# Mutating a minibinder against a DUF6504 protein

Target, a DUF6504 domain-containing protein from Bacillota (possibly one domain of it): MTHEDRKDRVTGSGIQGKPLQSRFIGSPVKVEYSQEPGYKRPLTLSWDGQEAAVSEVISRWDDWGFGATPPKRRHWWQRRHRTYYRVKTADGRTFELYYDRSRREWFLTREILGS

Starting binder, 94 residues: MSEEIRRLIRELRRKVDELERAVRRSGGREDSEELERMEMEVNEILLRLLNAADDYGDDEIWNKLDEIKEWHKKNEGSPNFIYNLAKFIKEKMQ

The two are predicted to dock like this:
Amino acid sequence: MTHEDRKDRVTGSGIQGKPLQSRFIGSPVKVEYSQEPGYKRPLTLSWDGQEAAVSEVISRWDDWGFGATPPKRRHWWQRRHRTYYRVKTADGRTFELYYDRSRREWFLTREILGS
Amino acid sequence: MSEEIRRLIRELRRKVDELERAVRRSGGREDSEELERMEMEVNEILLRLLNAADDYGDDEIWNKLDEIKEWHKKNEGSPNFIYNLAKFIKEKMQ
């Protein structure tokens, strides 16, 4: 007997009525961006041999959370500071990605699938 | 350099000077609650400064903060750590 197959790579985060599905990607991403005062605006995403132009930043939010282990109080650099983005690309896809301010690294989390 | 970064650097310098003087007054003892509190205030400013340097694209300041981080990791646990940290920060953030 097998355990119930849970689609961990597809998550719902929908708005009213129908959950949106997503596909986990979980990879580093190269992001060309426009640096504004206090704001990075993503322009181009490149990963795994693919490239996509950003047509719209749908939303942006900050996360000041900790990882699985809280940092020691003396280790100020371990307090994670991520800015998450949900973006639409010119080819009609939607992605979630984040920028880790402490490491200056971008990470592509998932694609948000249309219904 | 942004005005926010300049303000944070001024605050950092003041707090680091206070910390250095407090360690000297204690005869080099670093295990008091007062010194711990003062170190935590410095750490909070360093974090705010790191975030501001990234937000404004100030690579010079970001690199200096990275050097402070690396110095901290290398020297944590050494004799006179807090005193030497304060001196290092002052030198880097001149």
């Amino acid at each position: 007997m097998t355990h119930e197959d849970r689609k961990d790579r597809v998550t719902g985060s929908g708005i009213q009525g129908k959950p949106l599905q997503s596909r986990f990607i979980g990879s580093p991403v190269k992001v060309e961006y426009s640096q504004e005062p206090g704001y990075k605006r993503p322009l181009t995403l490149s990963w795994d041999g693919q490239e996509a132009a950003v047509s719209e930043v749908i939303s942006r939010w900050d996360d000041w959370g900790f990882g699985a282990t809280p940092p020691k109080r003396r280790h100020w650099w371990q307090r994670r500071h991520r800015t998450y983005y949900r973006v639409k690309t010119a080819d009609g896809r939607t992605f979630e990605l984040y920028y880790d301010r402490s490491r200056r690294e971008w990470f592509l989390t998932r694609e948000i699938l249309g219904s | 350099m942004s005005e926010e970064i300049r303000r944070l650097i001024r605050e950092l310098r003041r707090k680091v000077d206070e910390l250095e003087r407090a360690v000297r007054r204690s005869g080099g003892r670093e295990d008091s609650e007062e010194l711990e509190r003062m170190e935590m205030e410095v750490n909070e400013i360093l974090l705010r400064l790191l975030n501001a340097a990234d937000d404004y694209g100030d690579d010079e300041i970001w690199n200096k903060l990275d050097e402070i981080k690396e110095w901290h990791k290398k020297n944590e646990g050494s004799p006179n750590f807090i005193y030497n940290l304060a001196k290092f920060i002052k030198e880097k953030m001149q």

The site combined aromatic side chains (target W64, W76, W77, Y99) with many basic ones (target K40, R74, R79, R101, R104). The binder faced it mainly with helices 2 and 3. All structures and binding outcomes here were computed, not measured. Each variant was made from, and compared with, the best design at that point, called the parent.

## L to D at position 47, N to F at 51, H to Y at 72

On helix 2, binder L47 lay against target R79, and binder N51 against target W64 and H81. On helix 3, binder H72 touched target R74 and W77. Together, the mutations were a predicted improvement, and the variant became the parent.

Binder D47 formed a salt bridge with target R79 and a hydrogen bond to H81. The new F51 added contact with target R101, while Y72 rested on target H75 and W77. Charge pairing and broader aromatic packing may both have helped, though neither was tested alone.

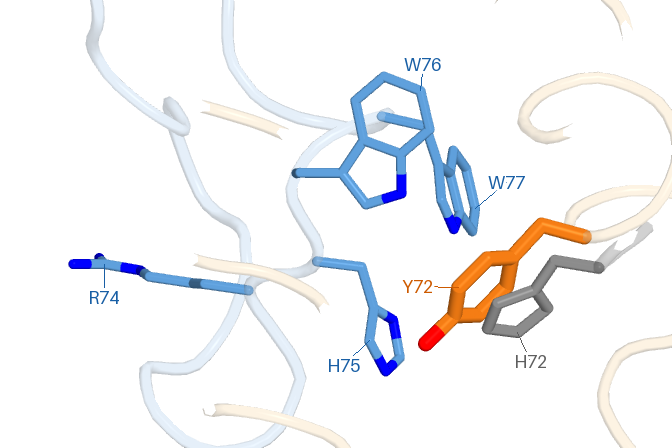
H to Y at binder position 72 near target R74, H75, W76 and W77, with the old side chain gray, the new one orange and target residues blue. In every panel, a dashed line is a polar contact in that particular model; the text counts only contacts that most of the models share.

## W to S at position 62, K to V at 73

Both sat on helix 3. Binder W62 covered target R103 and R104 and hydrogen-bonded to the R101 backbone, while binder K73 touched target W77. This variant's modelled interface bound worse.

Binder V73 still reached target W77, but S62 touched only R104. Losing a broad ring against the arginines probably contributed.

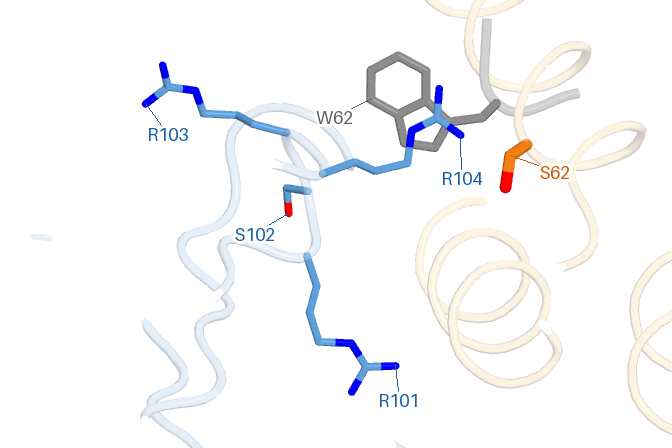
W to S at binder position 62, beside target R101 to R104.

## N to T at position 43, D to M at 47

Binder N43, on helix 2, touched target H75 and W76 and hydrogen-bonded to the W76 backbone. Binder D47 paired with target R79 and H81. The double mutant was predicted to underperform the parent.

Both new side chains simply leaned on target W76, which apparently did not make up for the lost polar bonds.

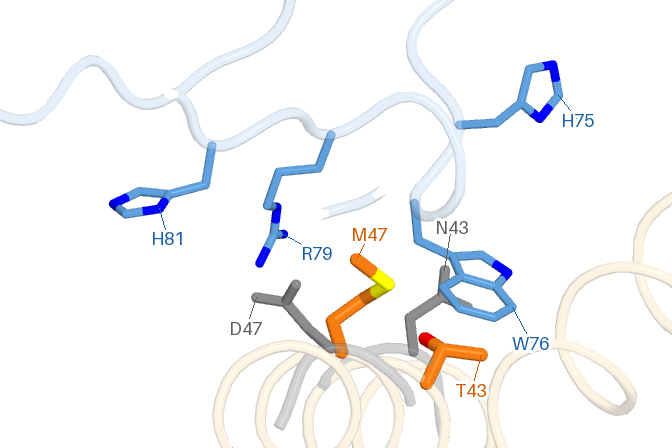
N to T at binder position 43 and D to M at 47, with target H75, W76, R79 and H81.

## E to N at position 39, F to I at 51

Binder E39, on helix 2, only grazed target H75, whereas binder F51 met target W64, H81 and R101. With these mutations, binding was expected to decrease.

Binder N39 found no lasting partner, and I51 lost target R101. A flat ring may suit that arginine better than a branched chain.

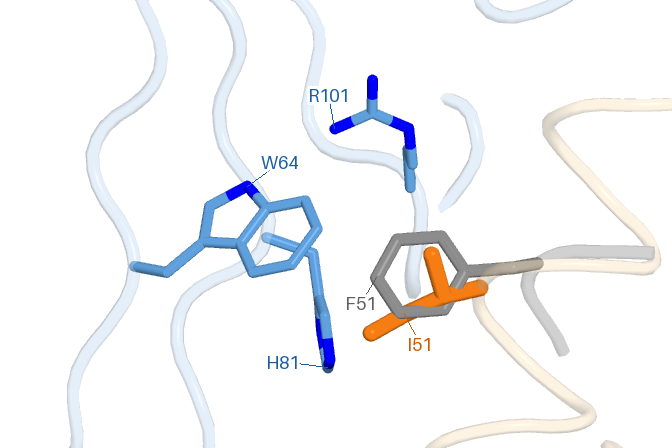
F to I at binder position 51, among target W64, H81 and R101.

## E to A at position 36, D to K at 47

Binder E36, on helix 2, brushed target K72, and binder D47 held target R79 and H81. The pair was a predicted setback.

Binder A36 made no stable contact. Binder K47 put a positive charge beside target R79, so repulsion was the likelier cause.

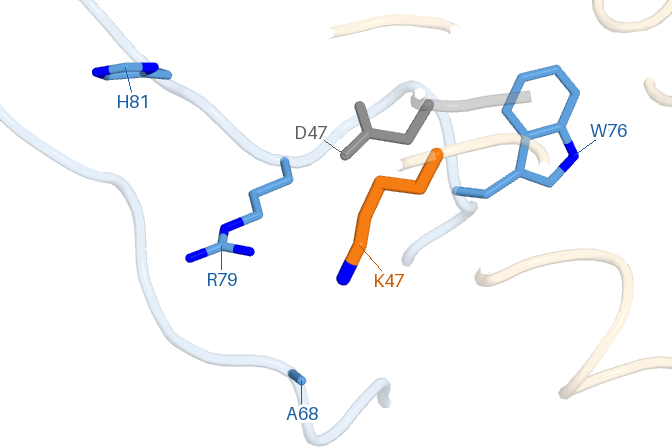
D to K at binder position 47, near target A68, W76, R79 and H81.

## F to T at position 51, D to Y at 59, W to S at 62

Binder F51 and W62 lay across target residues including R101 and R104, and binder D59, on helix 3, formed a salt bridge with R104. The computed interface bound far worse.

The variant could not be placed reliably on the target. Losing both rings and an acid may have removed too much support around those arginines.

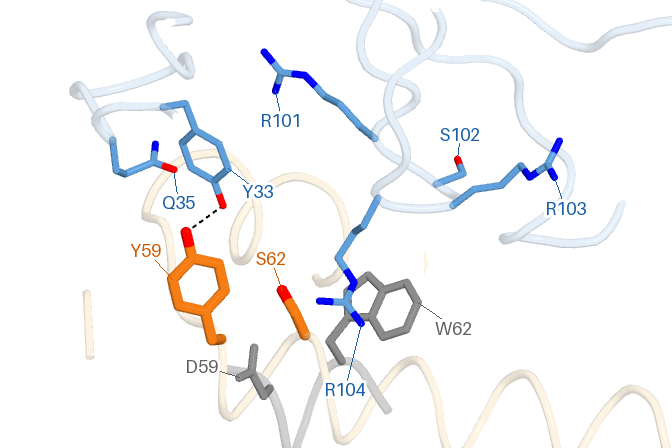
D to Y at binder position 59 and W to S at 62, with target Y33, Q35 and R101 to R104.

## L to G at position 50, D to N at 55

On helix 2, binder L50 nestled among target W76, H81 and S102. Binder D55 hydrogen-bonded to target Q35 and the G38 backbone and paired with R101. The variant was predicted to fall far short of the parent.

No dependable binding geometry emerged. Glycine removes packing and can weaken a helix, and asparagine removes a charge, so either could have mattered.

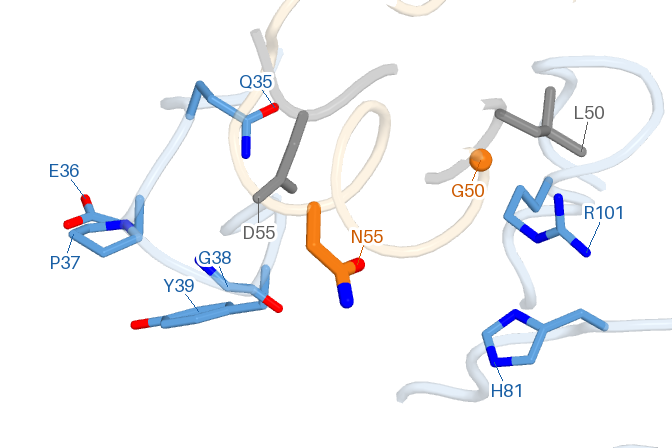
L to G at binder position 50 and D to N at 55, with target Q35 to Y39, H81 and R101.

## K to A at position 73

Binder K73 rested on target W77. With alanine there, binding was expected to drop below the parent's.

Binder A73 still touched that ring, but binder N43 lost its bond to the target W76 backbone. Lysine's long chain may cover a tryptophan better than alanine or the earlier valine.

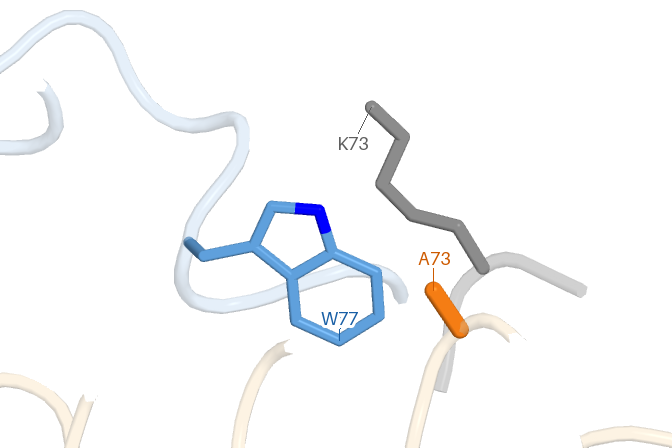
K to A at binder position 73, against target W77.

## E to K at position 36, F to Y at 51

Binder E36 had marginal contact with target K72, and binder F51 lay among target W64, H81 and R101. The mutations were likely a setback for predicted binding.

Binder K36 engaged nothing consistently. Binder Y51 hydrogen-bonded to the target R79 backbone but left W64, and binder D47 lost its bond to target H81. The hydroxyl may have pulled the ring out of place.

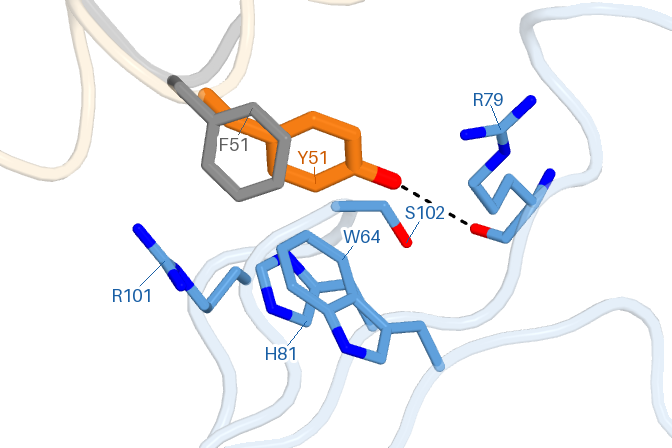
F to Y at binder position 51, with target W64, R79, H81, R101 and S102.

## Y to M at position 72

Binder Y72 lay against target H75 and W77. With methionine, the interface was predicted to bind less well.

Binder M72 touched target W76 and W77 but left H75, suggesting that tyrosine's ring fitted this aromatic patch better.

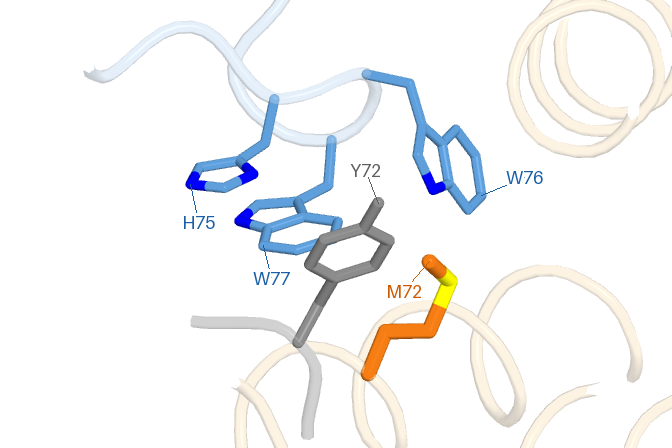
Y to M at binder position 72, beside target H75, W76 and W77.

## E to F at position 76

Binder E76, in the loop after helix 3, hydrogen-bonded to target H75. The variant was predicted to outbind the parent and replaced it.

Binder F76 packed against target H75 instead, and binder D47 gained a hydrogen bond to target W76. An uncharged contact may suit the histidine better.

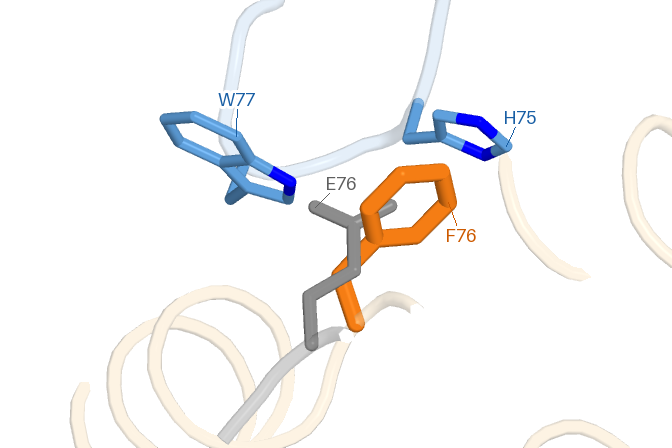
E to F at binder position 76, near target H75 and W77.

## N to D at position 43

In the new parent, binder N43 touched only target W76. With aspartate, binding was expected to decrease.

Binder D43 kept that contact, and binder I68 also reached the same ring. The contacts did not explain the decline.

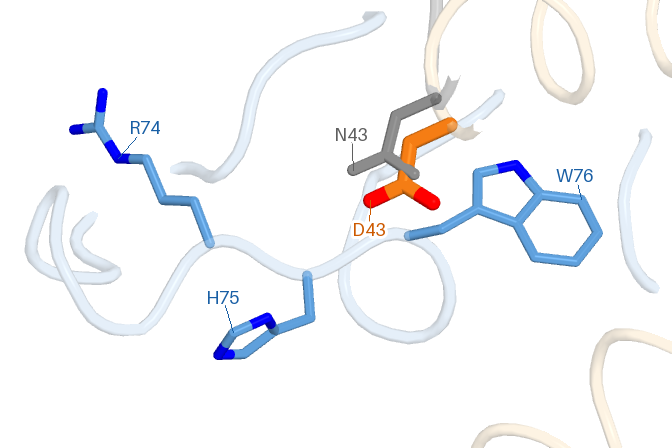
N to D at binder position 43, with target R74, H75 and W76.

## F to T at position 76, I to K at 82

Binder F76 leaned on target H75, while binder I82, on helix 4, had no regular target contact. The pair was a predicted improvement and was carried forward.

Binder T76 kept the contact with target H75 and added a hydrogen bond to W77, so a ring was not required here. Binder K82 made no steady contact, although an indirect contribution remained possible.

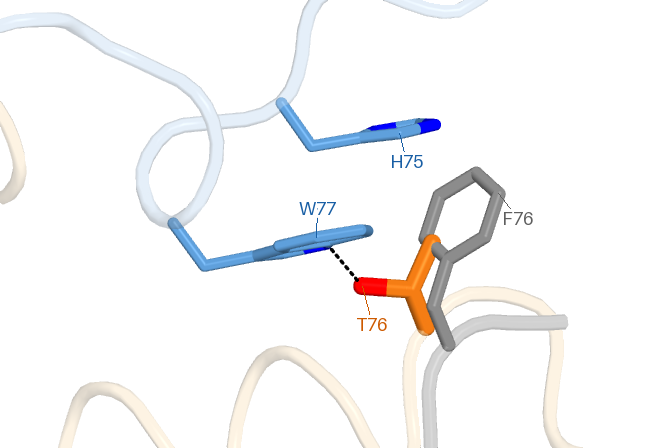
F to T at binder position 76, beside target H75 and W77.

## E to R at position 39, N to D at 43

Binder E39 had no persistent partner, and binder N43 touched target W76. This variant's modelled interface bound better, making it the parent.

Binder R39 lay against target H75 and hydrogen-bonded to the R74 backbone, while binder D43 bonded to the target W76 backbone. Since D43 alone had been unfavorable in the previous parent, the gain probably depended on R39. Sitting a helical turn apart, the opposite charges may also have steadied each other.

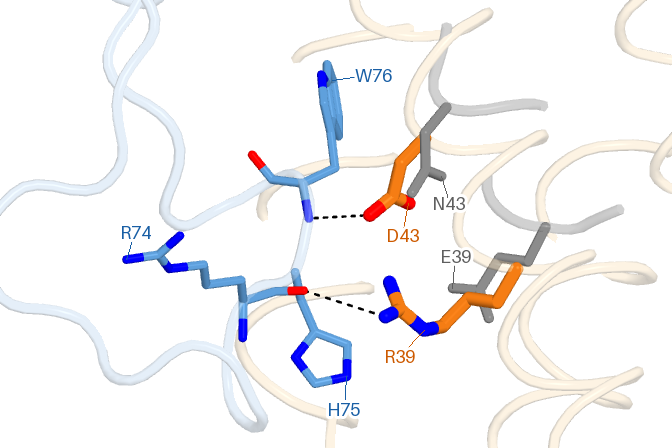
E to R at binder position 39 and N to D at 43, along target R74, H75 and W76.

## A to G at position 53, D to P at 55

On helix 2, binder A53 skimmed target R104, and binder D55 hydrogen-bonded to target Q35 and the G38 backbone. The variant was predicted to underperform the parent by a wide margin.

Its placement was uncertain. Glycine and proline both tend to destabilize helices, and proline could not reproduce the aspartate's bonds.

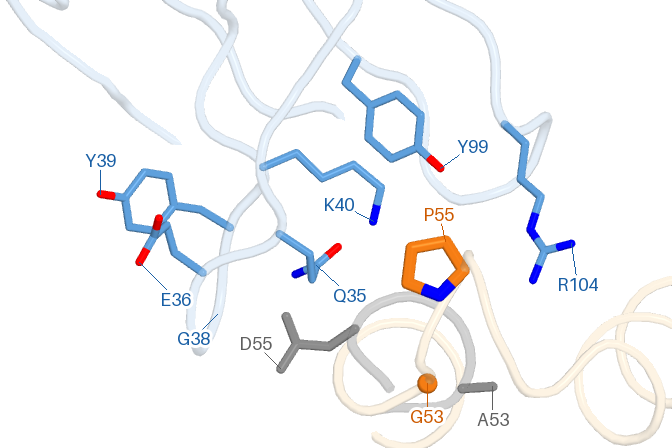
A to G at binder position 53 and D to P at 55, overlaid on the earlier design's pose, with target Q35, E36, G38 to K40, Y99 and R104.

## L to M at position 50

Binder L50 sat among target W76, H81 and S102. With methionine, binding was expected to fall sharply.

Binder M50 kept the same neighbors, but binder W62 lost its bond to the target R101 backbone and binder L65 left target W76. Leucine's shape may matter, though these changes hardly explained so large a drop.

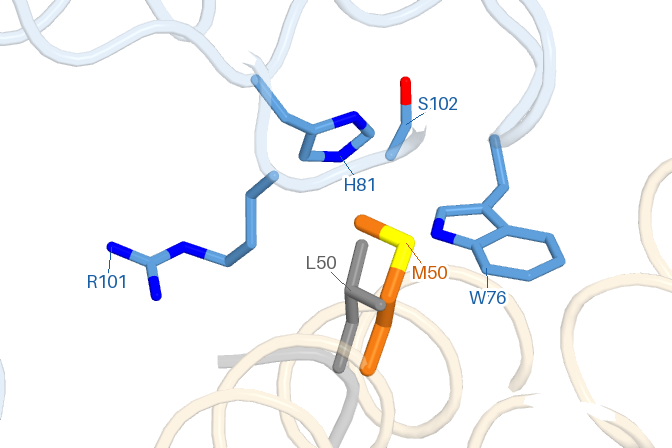
L to M at binder position 50, among target W76, H81, R101 and S102.

## D to Y at position 54

Binder D54, on helix 2, formed salt bridges with target K40, R101 and R104 and a hydrogen bond to Y99. The mutation was a large predicted setback.

No trustworthy complex was obtained. A bulky neutral ring probably could neither fit this basic cluster nor balance its charge.

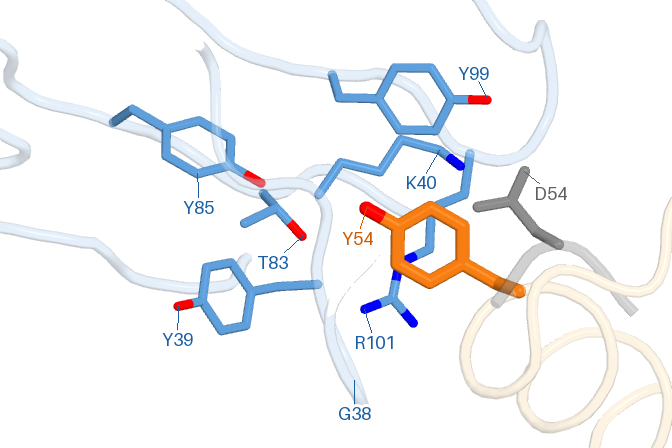
D to Y at binder position 54, with target G38 to K40, T83, Y85, Y99 and R101.

## D to W at position 47, L to M at 65, K to I at 69

Binder D47 bonded to target W76, R79 and H81. On helix 3, binder L65 touched target W76, while binder K69 lay on target W76 and W77 and hydrogen-bonded to the S102 backbone. The computed interface bound far worse.

The variant had no reliable docked position. Lost polar bonds and crowding around target W76 were plausible causes, but the mutations could not be separated.

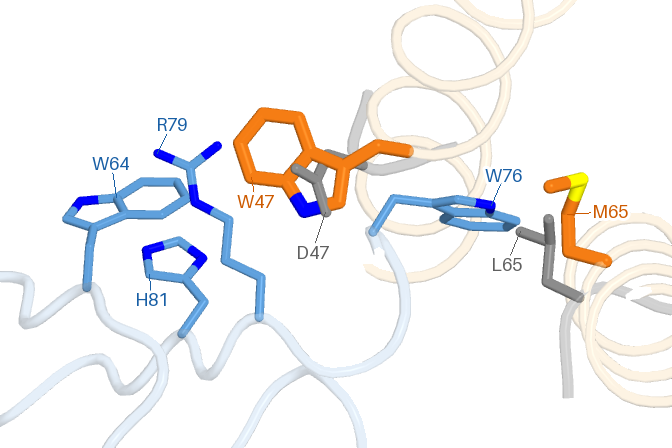
D to W at binder position 47 and L to M at 65, with target W64, W76, R79 and H81.

## The best design and what the target wants

The best design carried binder R39, D43, D47, F51, Y72, T76 and K82. It was predicted to bind far better than the start, with a confidently modelled interface.

Final sequence: MSEEIRRLIRELRRKVDELERAVRRSGGREDSEELERMRMEVDEILDRLLFAADDYGDDEIWNKLDEIKEWYKKNTGSPNFKYNLAKFIKEKMQ

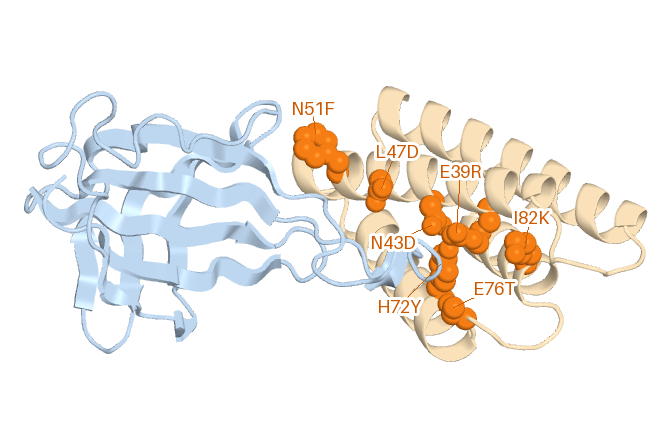
The final complex, with the target pale blue, the binder pale orange and side chains that differ from the start as orange spheres.

The predictions favored small acids facing the target's basic residues: binder D54 amid target K40, R101 and R104, and binder D47 at target R79 and H81. Binder D55 and D59 supported this network, although they were only changed alongside other mutations.

Packing favored leucine at binder position 50 and rings at 51, 62 and 72, specifically F, W and Y. Binder K69 and K73 supplied long chains over the target's W76 and W77 patch. Beside that patch, the predictions preferred a neutral residue at binder position 76, and D43 only when accompanied by R39.

The predictions argued against positive or hydrophobic replacements at binder position 47, bulk at 54, shortening at 62 or 73, and glycine or proline in helix 2. Even conservative swaps at binder positions 50 and 51 appeared in variants with weaker predicted binding.